# Fitting a nanobody to an aromatic patch on a response regulator

A tryptophan sits on a helix of this target, with phenylalanines and a tyrosine for neighbors. Together they form a broad, oily surface on a response regulator from Leptospiraceae, and our binder is a 122-residue nanobody aimed at it. Every complex here is a computer model, so the structures and binding outcomes are predictions, not measurements.

Target: MKKVLIVDDNDRYANNLKSYFDQKKISSDRAYDAKQGLEYFSKNNDYDMIVSDVTMETQTSGLWMMRKIYKSGYKGLMVIASTGFDVWGVMPFSSYFLTWFCGLHWMIPKVPLKQGMVEWVPTILSKGKSNPF

Starting nanobody: QVQLQESGGGLVQAGGSLRLSCAASGNIFSANNVGWYRQAPGKERELVAGIAPDGDLKYADSVKGRFTISRDNAKNTVYLQMNSLKPEDTAVYYCAVLNLANPDLGYGGFYWGQGTQVTVSS

Predicted starting complex, target first:
């Protein structure tokens, strides 16, 4: 894995993700909202992973951005950073909708991420794996 | 709070048909992923069919060609037409919505109905 696009309007989450990828010697670009995320994606077709917040300009703009990228034929890893999908018992069911809607491979829980810990929660596309590496 | 109410389940002979309905108390189907899940005794709940706001469709491999999901936004209702039913289709069927407008609200913006029993006799 060589290059990641991070899409998040919150500096703390984005900087913690950047530090995590820097420690793995993975380069990252940062977009501050879904519009900029689409601009970066359209100019750079070599992202191995896209990590996006769900709520930026609107409550769902991250999901719609990822839907557009997914429908364009993107083959890399789709990842969300979220608080809403890591509640016990919810992720297995929403995994079906999210993998279908935006090709989601992983979720990063934001509560640990706020403290600098990146945890990898698989969707059905990554079942049986502990991390994307 | 939005409420989902399934109907149309029951007992049917193998090879028969049933039509499930899911009515919502509010206008939530046009902007959200909507689907039917099922859970047989002793098994995990699985997605059977889904419809996205843009009209895209998803079916489990086990039901392709036999089941059809549809949506009537004017009636706030989603349907599952089940044809050529097999005993293996016996399960409780749940209507589910992933609310794309508020996916971070509590349970991931995910809503379930109470379920309707479908029993297919051999």
């Amino acid at each position: 894995m060589k290059k990641v696009l991070i899409v998040d309007d919150n500096d703390r989450y984005a900087n913690n993700l950047k530090s995590y990828f820097d420690q793995k010697k993975i380069s990252s670009d940062r977009a501050y909202d879904a519009k900029q995320g689409l601009e970066y994606f359209s100019k750079n077709n070599d992202y191995d992973m896209i990590v996006s917040d769900v709520t930026m300009e609107t409550q769902t703009s991250g999901l719609w951005m990822m839907r557009k990228i997914y429908k364009s034929g993107y083959k890399g890893l789709m990842v969300i950073a979220s608080t809403g999908f890591d509640v016990w018992g919810v992720m297995p069911f929403s995994s079906y909708f999210l993998t279908w809607f935006c090709g989601l491979h992983w979720m990063i829980p934001k509560v640990p991420l706020k403290q600098g810990m990146v945890e990898w929660v698989p969707t059905i596309l990554s079942k049986g794996k502990s991390n994307p590496f | 709070q939005v409420q989902l109410q399934e109907s149309g389940g029951g007992l049917v002979q193998a090879g028969g048909s049933l039509r499930l309905s899911c009515a919502a108390s509010g206008n939530i189907f046009s902007a959200n992923n909507v689907g039917w899940y099922r859970q047989a005794p002793g098994k995990e709940r699985e997605l059977v069919a889904g419809i996205a706001p843009d009209g895209d469709l998803k079916y489990a491999d086990s039901v392709k060609g036999r089941f059809t999901i549809s949506r009537d936004n004017a009636k706030n209702t989603v349907y599952l037409q089940m044809n050529s039913l097999k005993p293996e289709d016996t399960a409780v069927y749940y209507c589910a919505v992933l609310n794309l407008a508020n996916p971070d609200l509590g349970y991931g913006g995910f809503y379930w109905g109470q379920g309707t029993q479908v029993t297919v006799s051999s």

Residues are numbered sequentially along each chain, without a special antibody scheme. That tryptophan is the target's W100. At the outset, the nanobody's three binding loops (CDR1, CDR2 and CDR3) and part of its framework cover W100 and the nearby F93, Y96, F97 and F101. Each candidate mutates the best design so far and is compared with it.

## Candidate 1: L100→Q/G108→P

Following L100→Q/G108→P, predicted binding is reduced. Both positions lie in CDR3, where the binder's L100 rests against target F101 and G108 has no lasting contact. Glutamine brings a polar amide to an oily spot, and proline restricts a flexible backbone. Either could hurt, and the variant cannot be placed reliably on the target.

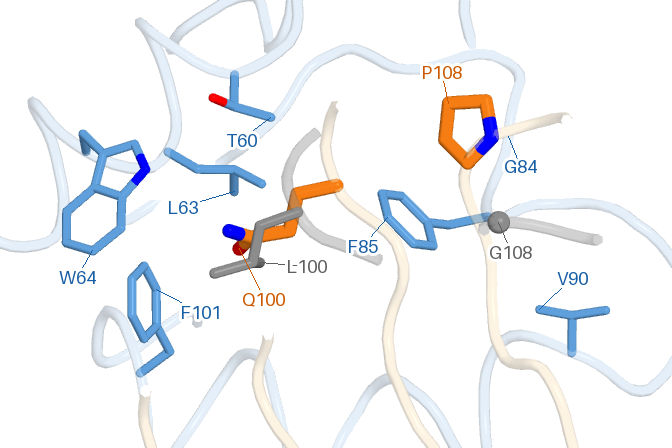
L100→Q/G108→P laid onto the earlier pose near target W64, V90 and F101, with old side chains gray, new ones orange and target residues blue. Here and below, any dashes link polar atoms that lie close in one sampled model; the text goes by what most predictions agree on, which may be fewer bonds.

## Candidate 2: D56→T/K58→P

Modeling suggests that, upon D56→T/K58→P, the binder loses affinity. In CDR2, D56 forms salt bridges with target R67 and K71, while K58 lies along target W100. Threonine gives up the charge, and proline has none of lysine's reach. With no dependable model of the new complex, both remain plausible causes.

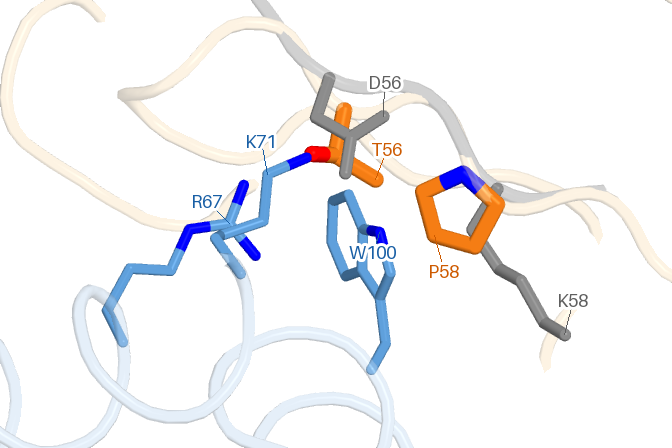
D56→T/K58→P laid onto the earlier pose, with target R67, K71 and W100.

## Candidate 3: L57→T

L57→T renders the binder less potent at binding in the prediction. This CDR2 leucine only grazes target W100, and the threonine variant has no clear docking position. So faint a contact does not explain the loss.

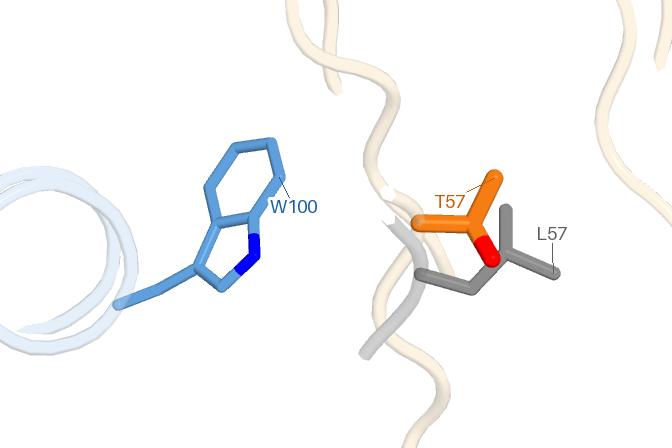
L57→T beside target W100.

## Candidate 4: G106→N

Versus the best design so far, G106→N is predicted to bind worse. G106, in CDR3, just brushes target G84 and V87, and the variant's placement is uncertain. Glycine allows backbone turns that other residues find harder, so the cost may lie in loop shape.

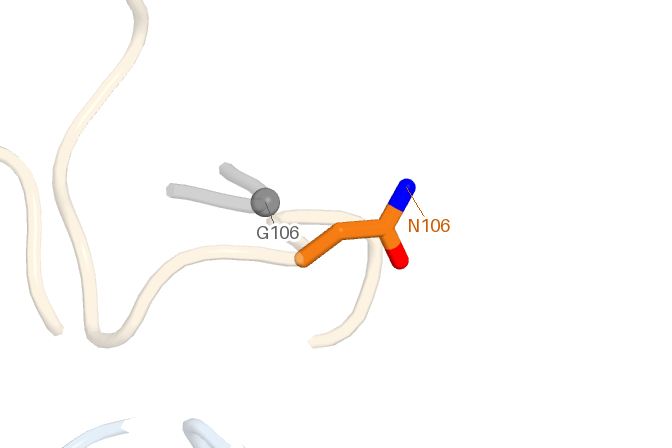
G106→N, with no target residue close enough to be drawn.

## Candidate 5: P53→R/L98→E

In the presence of P53→R/L98→E, modeled binding appears diminished. The binder's P53, in CDR2, leans on target W64, and its L98, in CDR3, nestles against the target's F97 and L98. Both mutations put a charge at a nonpolar contact, where shedding water is costly. That is a likely problem, though no trustworthy complex emerges to separate their effects.

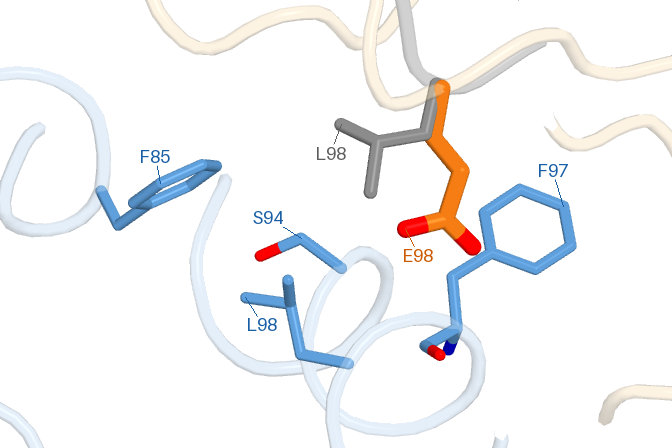
L98→E laid onto the earlier pose, among target F85, S94, F97 and L98.

## Candidate 6: D54→E/L100→V

Variant D54→E/L100→V is predicted to be affinity-lowering, and its binding geometry is unresolved. Glutamate keeps the charge that the binder's D54 pairs with target R67, but holds it farther out. Valine stays hydrophobic but may fall short of target F101. One or both positions may be sensitive to length.

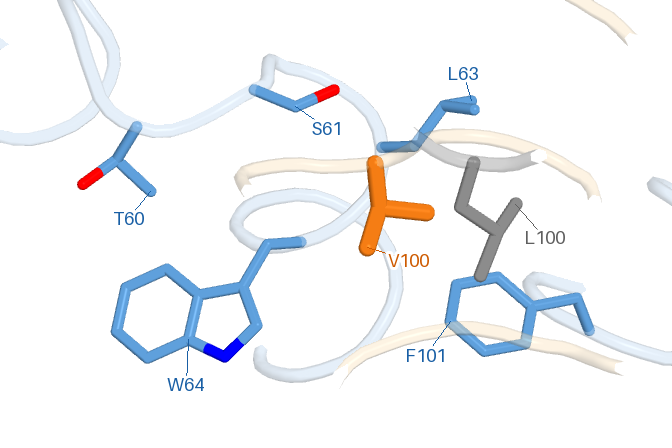
L100→V near target T60, L63, W64 and F101.

## Candidate 7: K58→Y/N102→Q/P103→R

Following K58→Y/N102→Q/P103→R, computed binding is enhanced. Y58 keeps lysine's contact with target W100, now offering an aromatic ring to an aromatic partner. In CDR3, position 102 trades a light touch on target Q59 for one on V54. P103 had fitted against target V54, T60, L63 and F85, whereas R103 lies against T55.

The tyrosine is an appealing explanation, but no mutation is tested alone. All three carry forward in the new best design so far.

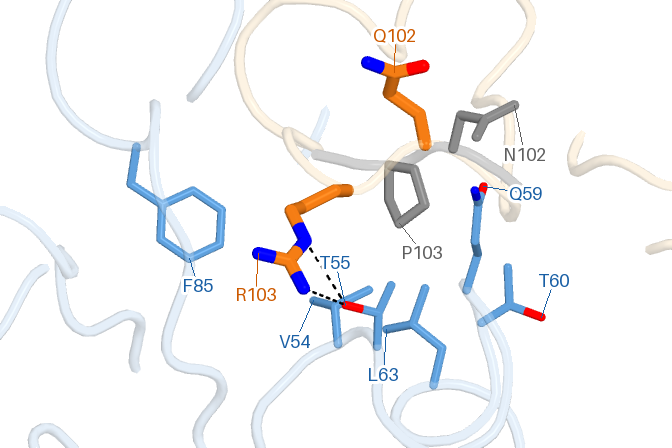
P103→R and N102→Q near target V54, T55, Q59, T60, L63 and F85.

## Candidate 8: L57→F/Y58→L/L98→W

Modeling suggests that, upon L57→F/Y58→L/L98→W, the binder loses a great deal of affinity. Position 57, at the fringe of target W100, grows larger, while position 58 loses the ring it sets against that residue. Tryptophan at 98 may crowd the target's F97 and L98. No convincing complex forms in the model, so the blame cannot be assigned.

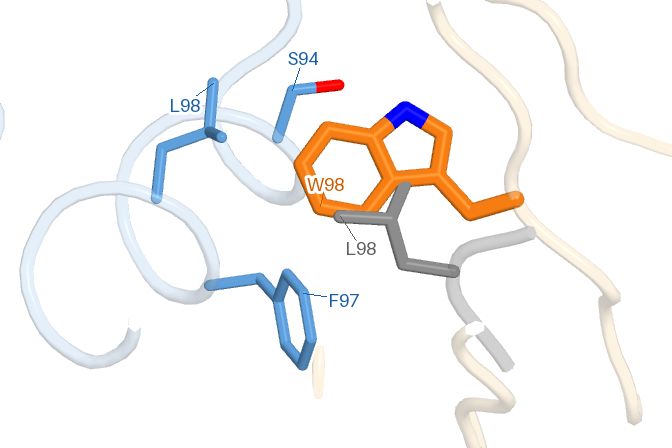
L98→W beside the target's S94, F97 and L98.

## Candidate 9: A52→R/Y58→I

A52→R/Y58→I is expected to render the binder far less potent at binding. The small A52 of CDR2 tucks against target W100 and F101, probably leaving little room for a long, charged arginine. Isoleucine also removes the ring at 58. Both ideas are inferences, since the variant has no reliable placement.

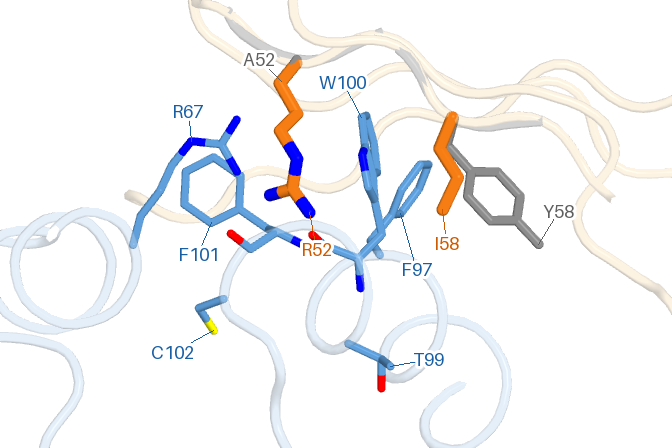
A52→R/Y58→I laid onto the earlier pose, near target R67, F97, W100 and F101.

## Candidate 10: N33→L

Versus the best design so far, N33→L is predicted to bind far better. This CDR1 position meets target F97, W100 and F101 both before and after the mutation. Asparagine presents an amide to rings that are poor hydrogen-bonding partners, whereas leucine offers a hydrocarbon surface of similar size. The gain probably comes from that better chemical match, and L33 is kept.

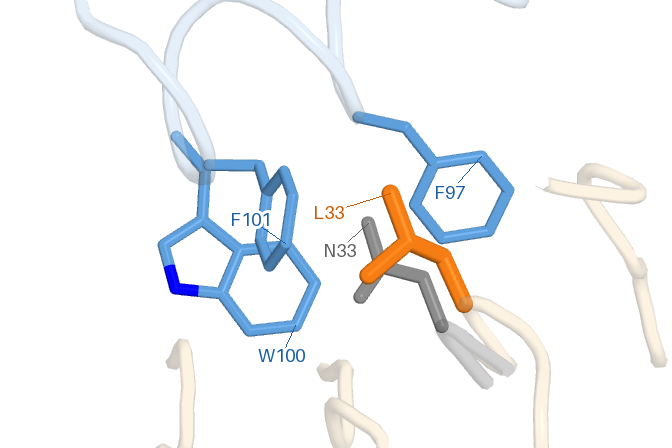
N33→L against target F97, W100 and F101.

## Candidate 11: L33→R

In the presence of L33→R, predicted binding appears greatly diminished, and the docking becomes uncertain. Arginine can stack on aromatic rings, but here it would probably have to bury its charge and extra length among target F97, W100 and F101. The compact leucine stays.

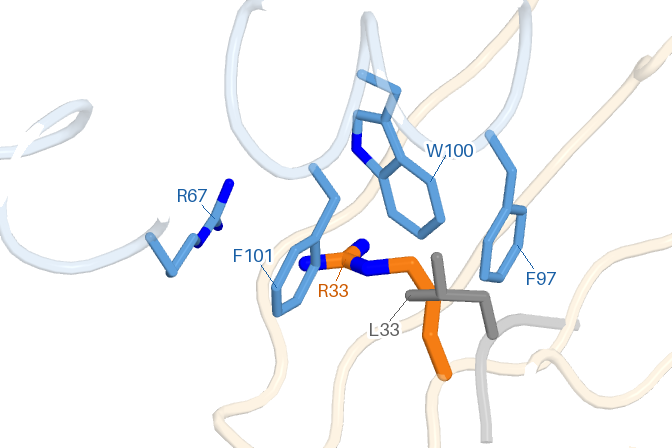
L33→R near target R67, F97, W100 and F101.

## Candidate 12: G35→I/V97→E/A101→G

Variant G35→I/V97→E/A101→G comes out of the modeling as strongly affinity-lowering. The binder's G35 (CDR1) and V97 (CDR3) skim target F97, and its A101 skims target T55, Q59 and T60. These light contacts explain little, and the variant yields no credible complex. Added bulk at 35, a charge at 97 or a looser CDR3 could each disturb the binding surface.

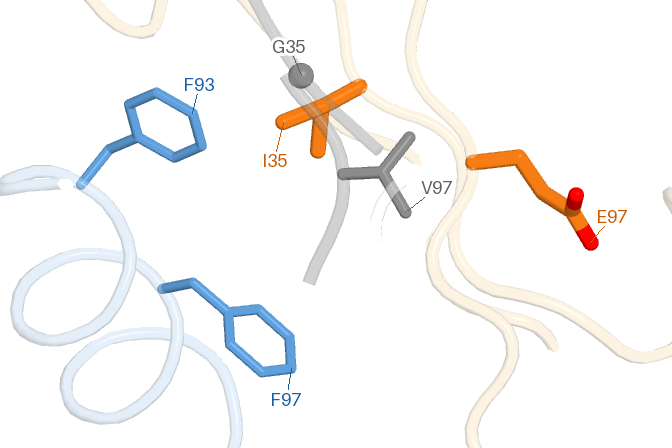
G35→I and V97→E near target F93 and F97.

## Candidate 13: L33→S/F110→V

Following L33→S/F110→V, modeled binding is sharply reduced, with no settled orientation. Serine is small and polar where L33 fills the space between target F97, W100 and F101. Valine removes the ring of CDR3's F110, which spans target V90, F93, S94 and F97. Each probably costs hydrophobic contact, in unknown proportions.

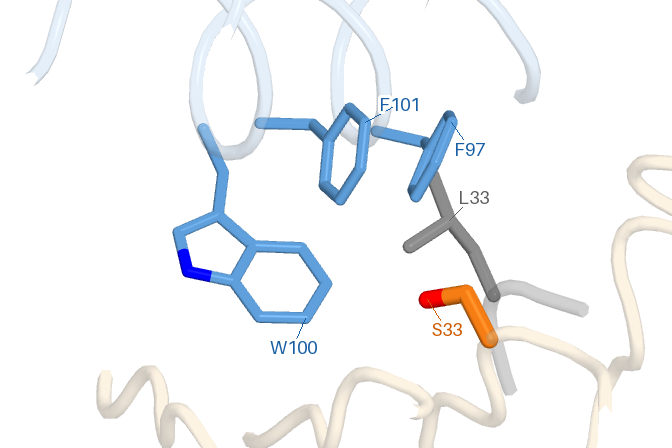
L33→S beside target F97, W100 and F101.

## Candidate 14: L57→N/L98→F

Modeling suggests that, upon L57→N/L98→F, the binder retains about the same affinity. N57 grazes target W100, as leucine did. F98 keeps the contacts with the target's F97 and L98 and reaches S94, while the binder's F110 loses its own contact with S94. This looks like an even trade, and neither mutation is kept. Position 57 apparently can accept a polar residue, so polarity alone is unlikely to explain the earlier threonine result.

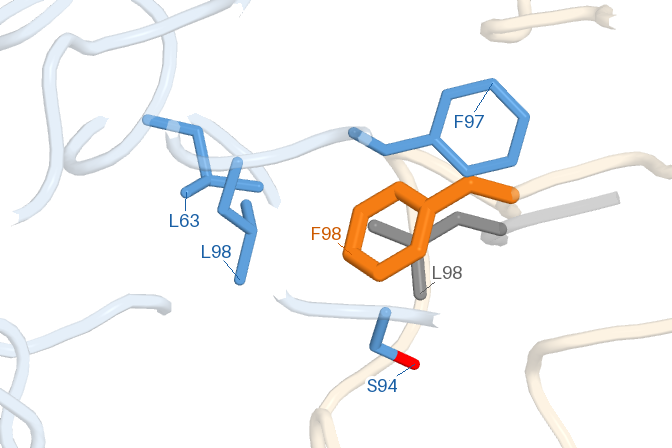
L98→F among the target's L63, S94, F97 and L98.

## Candidate 15: Y107→P/G108→S

Y107→P/G108→S renders the binder more potent at binding, according to the model. By this stage, Y107 of CDR3 only brushes target G84 and V90, whereas P107 sits snugly against target V87 and V90. Like the glycine before it, S108 has no persistent contact. Elsewhere, framework Y37 stops packing against target F93.

Proline's compact, nonpolar ring may suit the valines, and either mutation could steady the loop. The pair goes forward together.

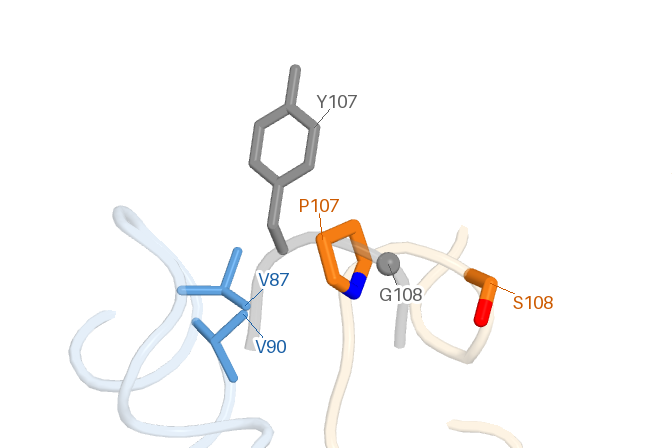
Y107→P/G108→S beside target V87 and V90.

## Candidate 16: L100→K

Versus the best design so far, L100→K is computed to bind far worse. The binder's L100 now presses against target W64 and F101. Lysine loses F101 and makes only glancing contact with target Q59, T60 and W64, as though its charge were avoiding the rings.

The effects spread. Binder Y37, A96 and P107 lose their contacts with target Y96, F97 and V87, respectively, while Y37 and P107 pick up target F93. Position 100 may therefore help seat the whole interface.

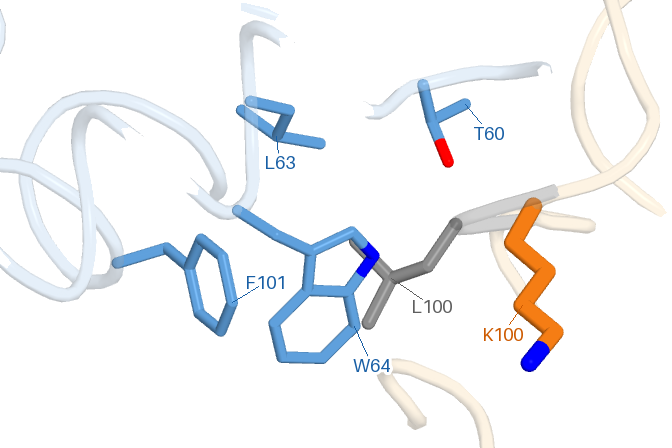
L100→K near target T60, L63, W64 and F101.

## Candidate 17: V34→T/I51→K

In the presence of V34→T/I51→K, predicted binding appears essentially unaffected. In CDR1, V34 lightly touches target F97 and W100, and threonine keeps only the F97 contact. In CDR2, position 51 grazes W100 as either residue. Framework R45 loses its contact with target F93. These side chains probably contribute little to the interface directly, and neither mutation is adopted.

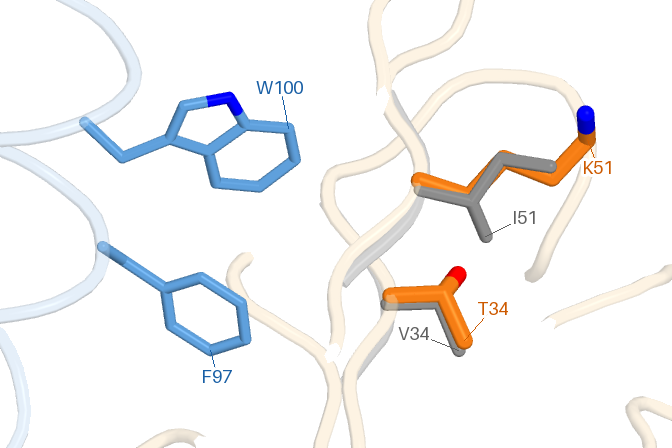
V34→T/I51→K near target F97 and W100.

## What this target wants

The best design overall is candidate 15, which carries N33→L/K58→Y/N102→Q/P103→R/Y107→P/G108→S. It is predicted to bind far better than the starting nanobody, with a confidently modeled interface.

Final nanobody: QVQLQESGGGLVQAGGSLRLSCAASGNIFSANLVGWYRQAPGKERELVAGIAPDGDLYYADSVKGRFTISRDNAKNTVYLQMNSLKPEDTAVYYCAVLNLAQRDLGPSGFYWGQGTQVTVSS

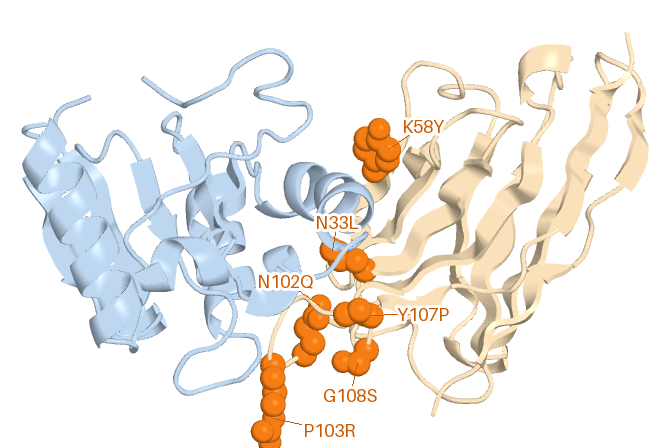
The whole final complex, with the target pale blue, the binder pale orange and side chains that differ from the start as orange spheres.

Above all, the predictions favor well-sized hydrophobic side chains against the target's aromatic rings. The clearest cases are leucine at binder position 33, facing target F97, W100 and F101, and leucine at 100, facing target W64 and F101. Position 98 appears to accept leucine or phenylalanine. A small A52 and an aromatic Y58 flank target W100, P53 meets target W64, and P107 covers target V87 and V90, although these choices were only tested alongside other mutations.

The modeled interface also uses the framework: binder Y37, R45, E46, L47 and W112 line the target's F93, Y96 and F97, with Y37 hydrogen-bonding to the backbone of F93. Charge has its place at the rim, where binder D54 and D56 pair with target R67, D56 hydrogen-bonds to target W100, and the backbone of R103 hydrogen-bonds to target T55.

The predictions argue most clearly against charge in the aromatic core, as with arginine at 33 or lysine at 100. Less directly, they discourage shrinking the binder's L33, L100 or F110, or crowding positions 35, 52 and 98. Even faint contacts deserve care, since threonine at 57 and asparagine at 106 each lower predicted binding on their own.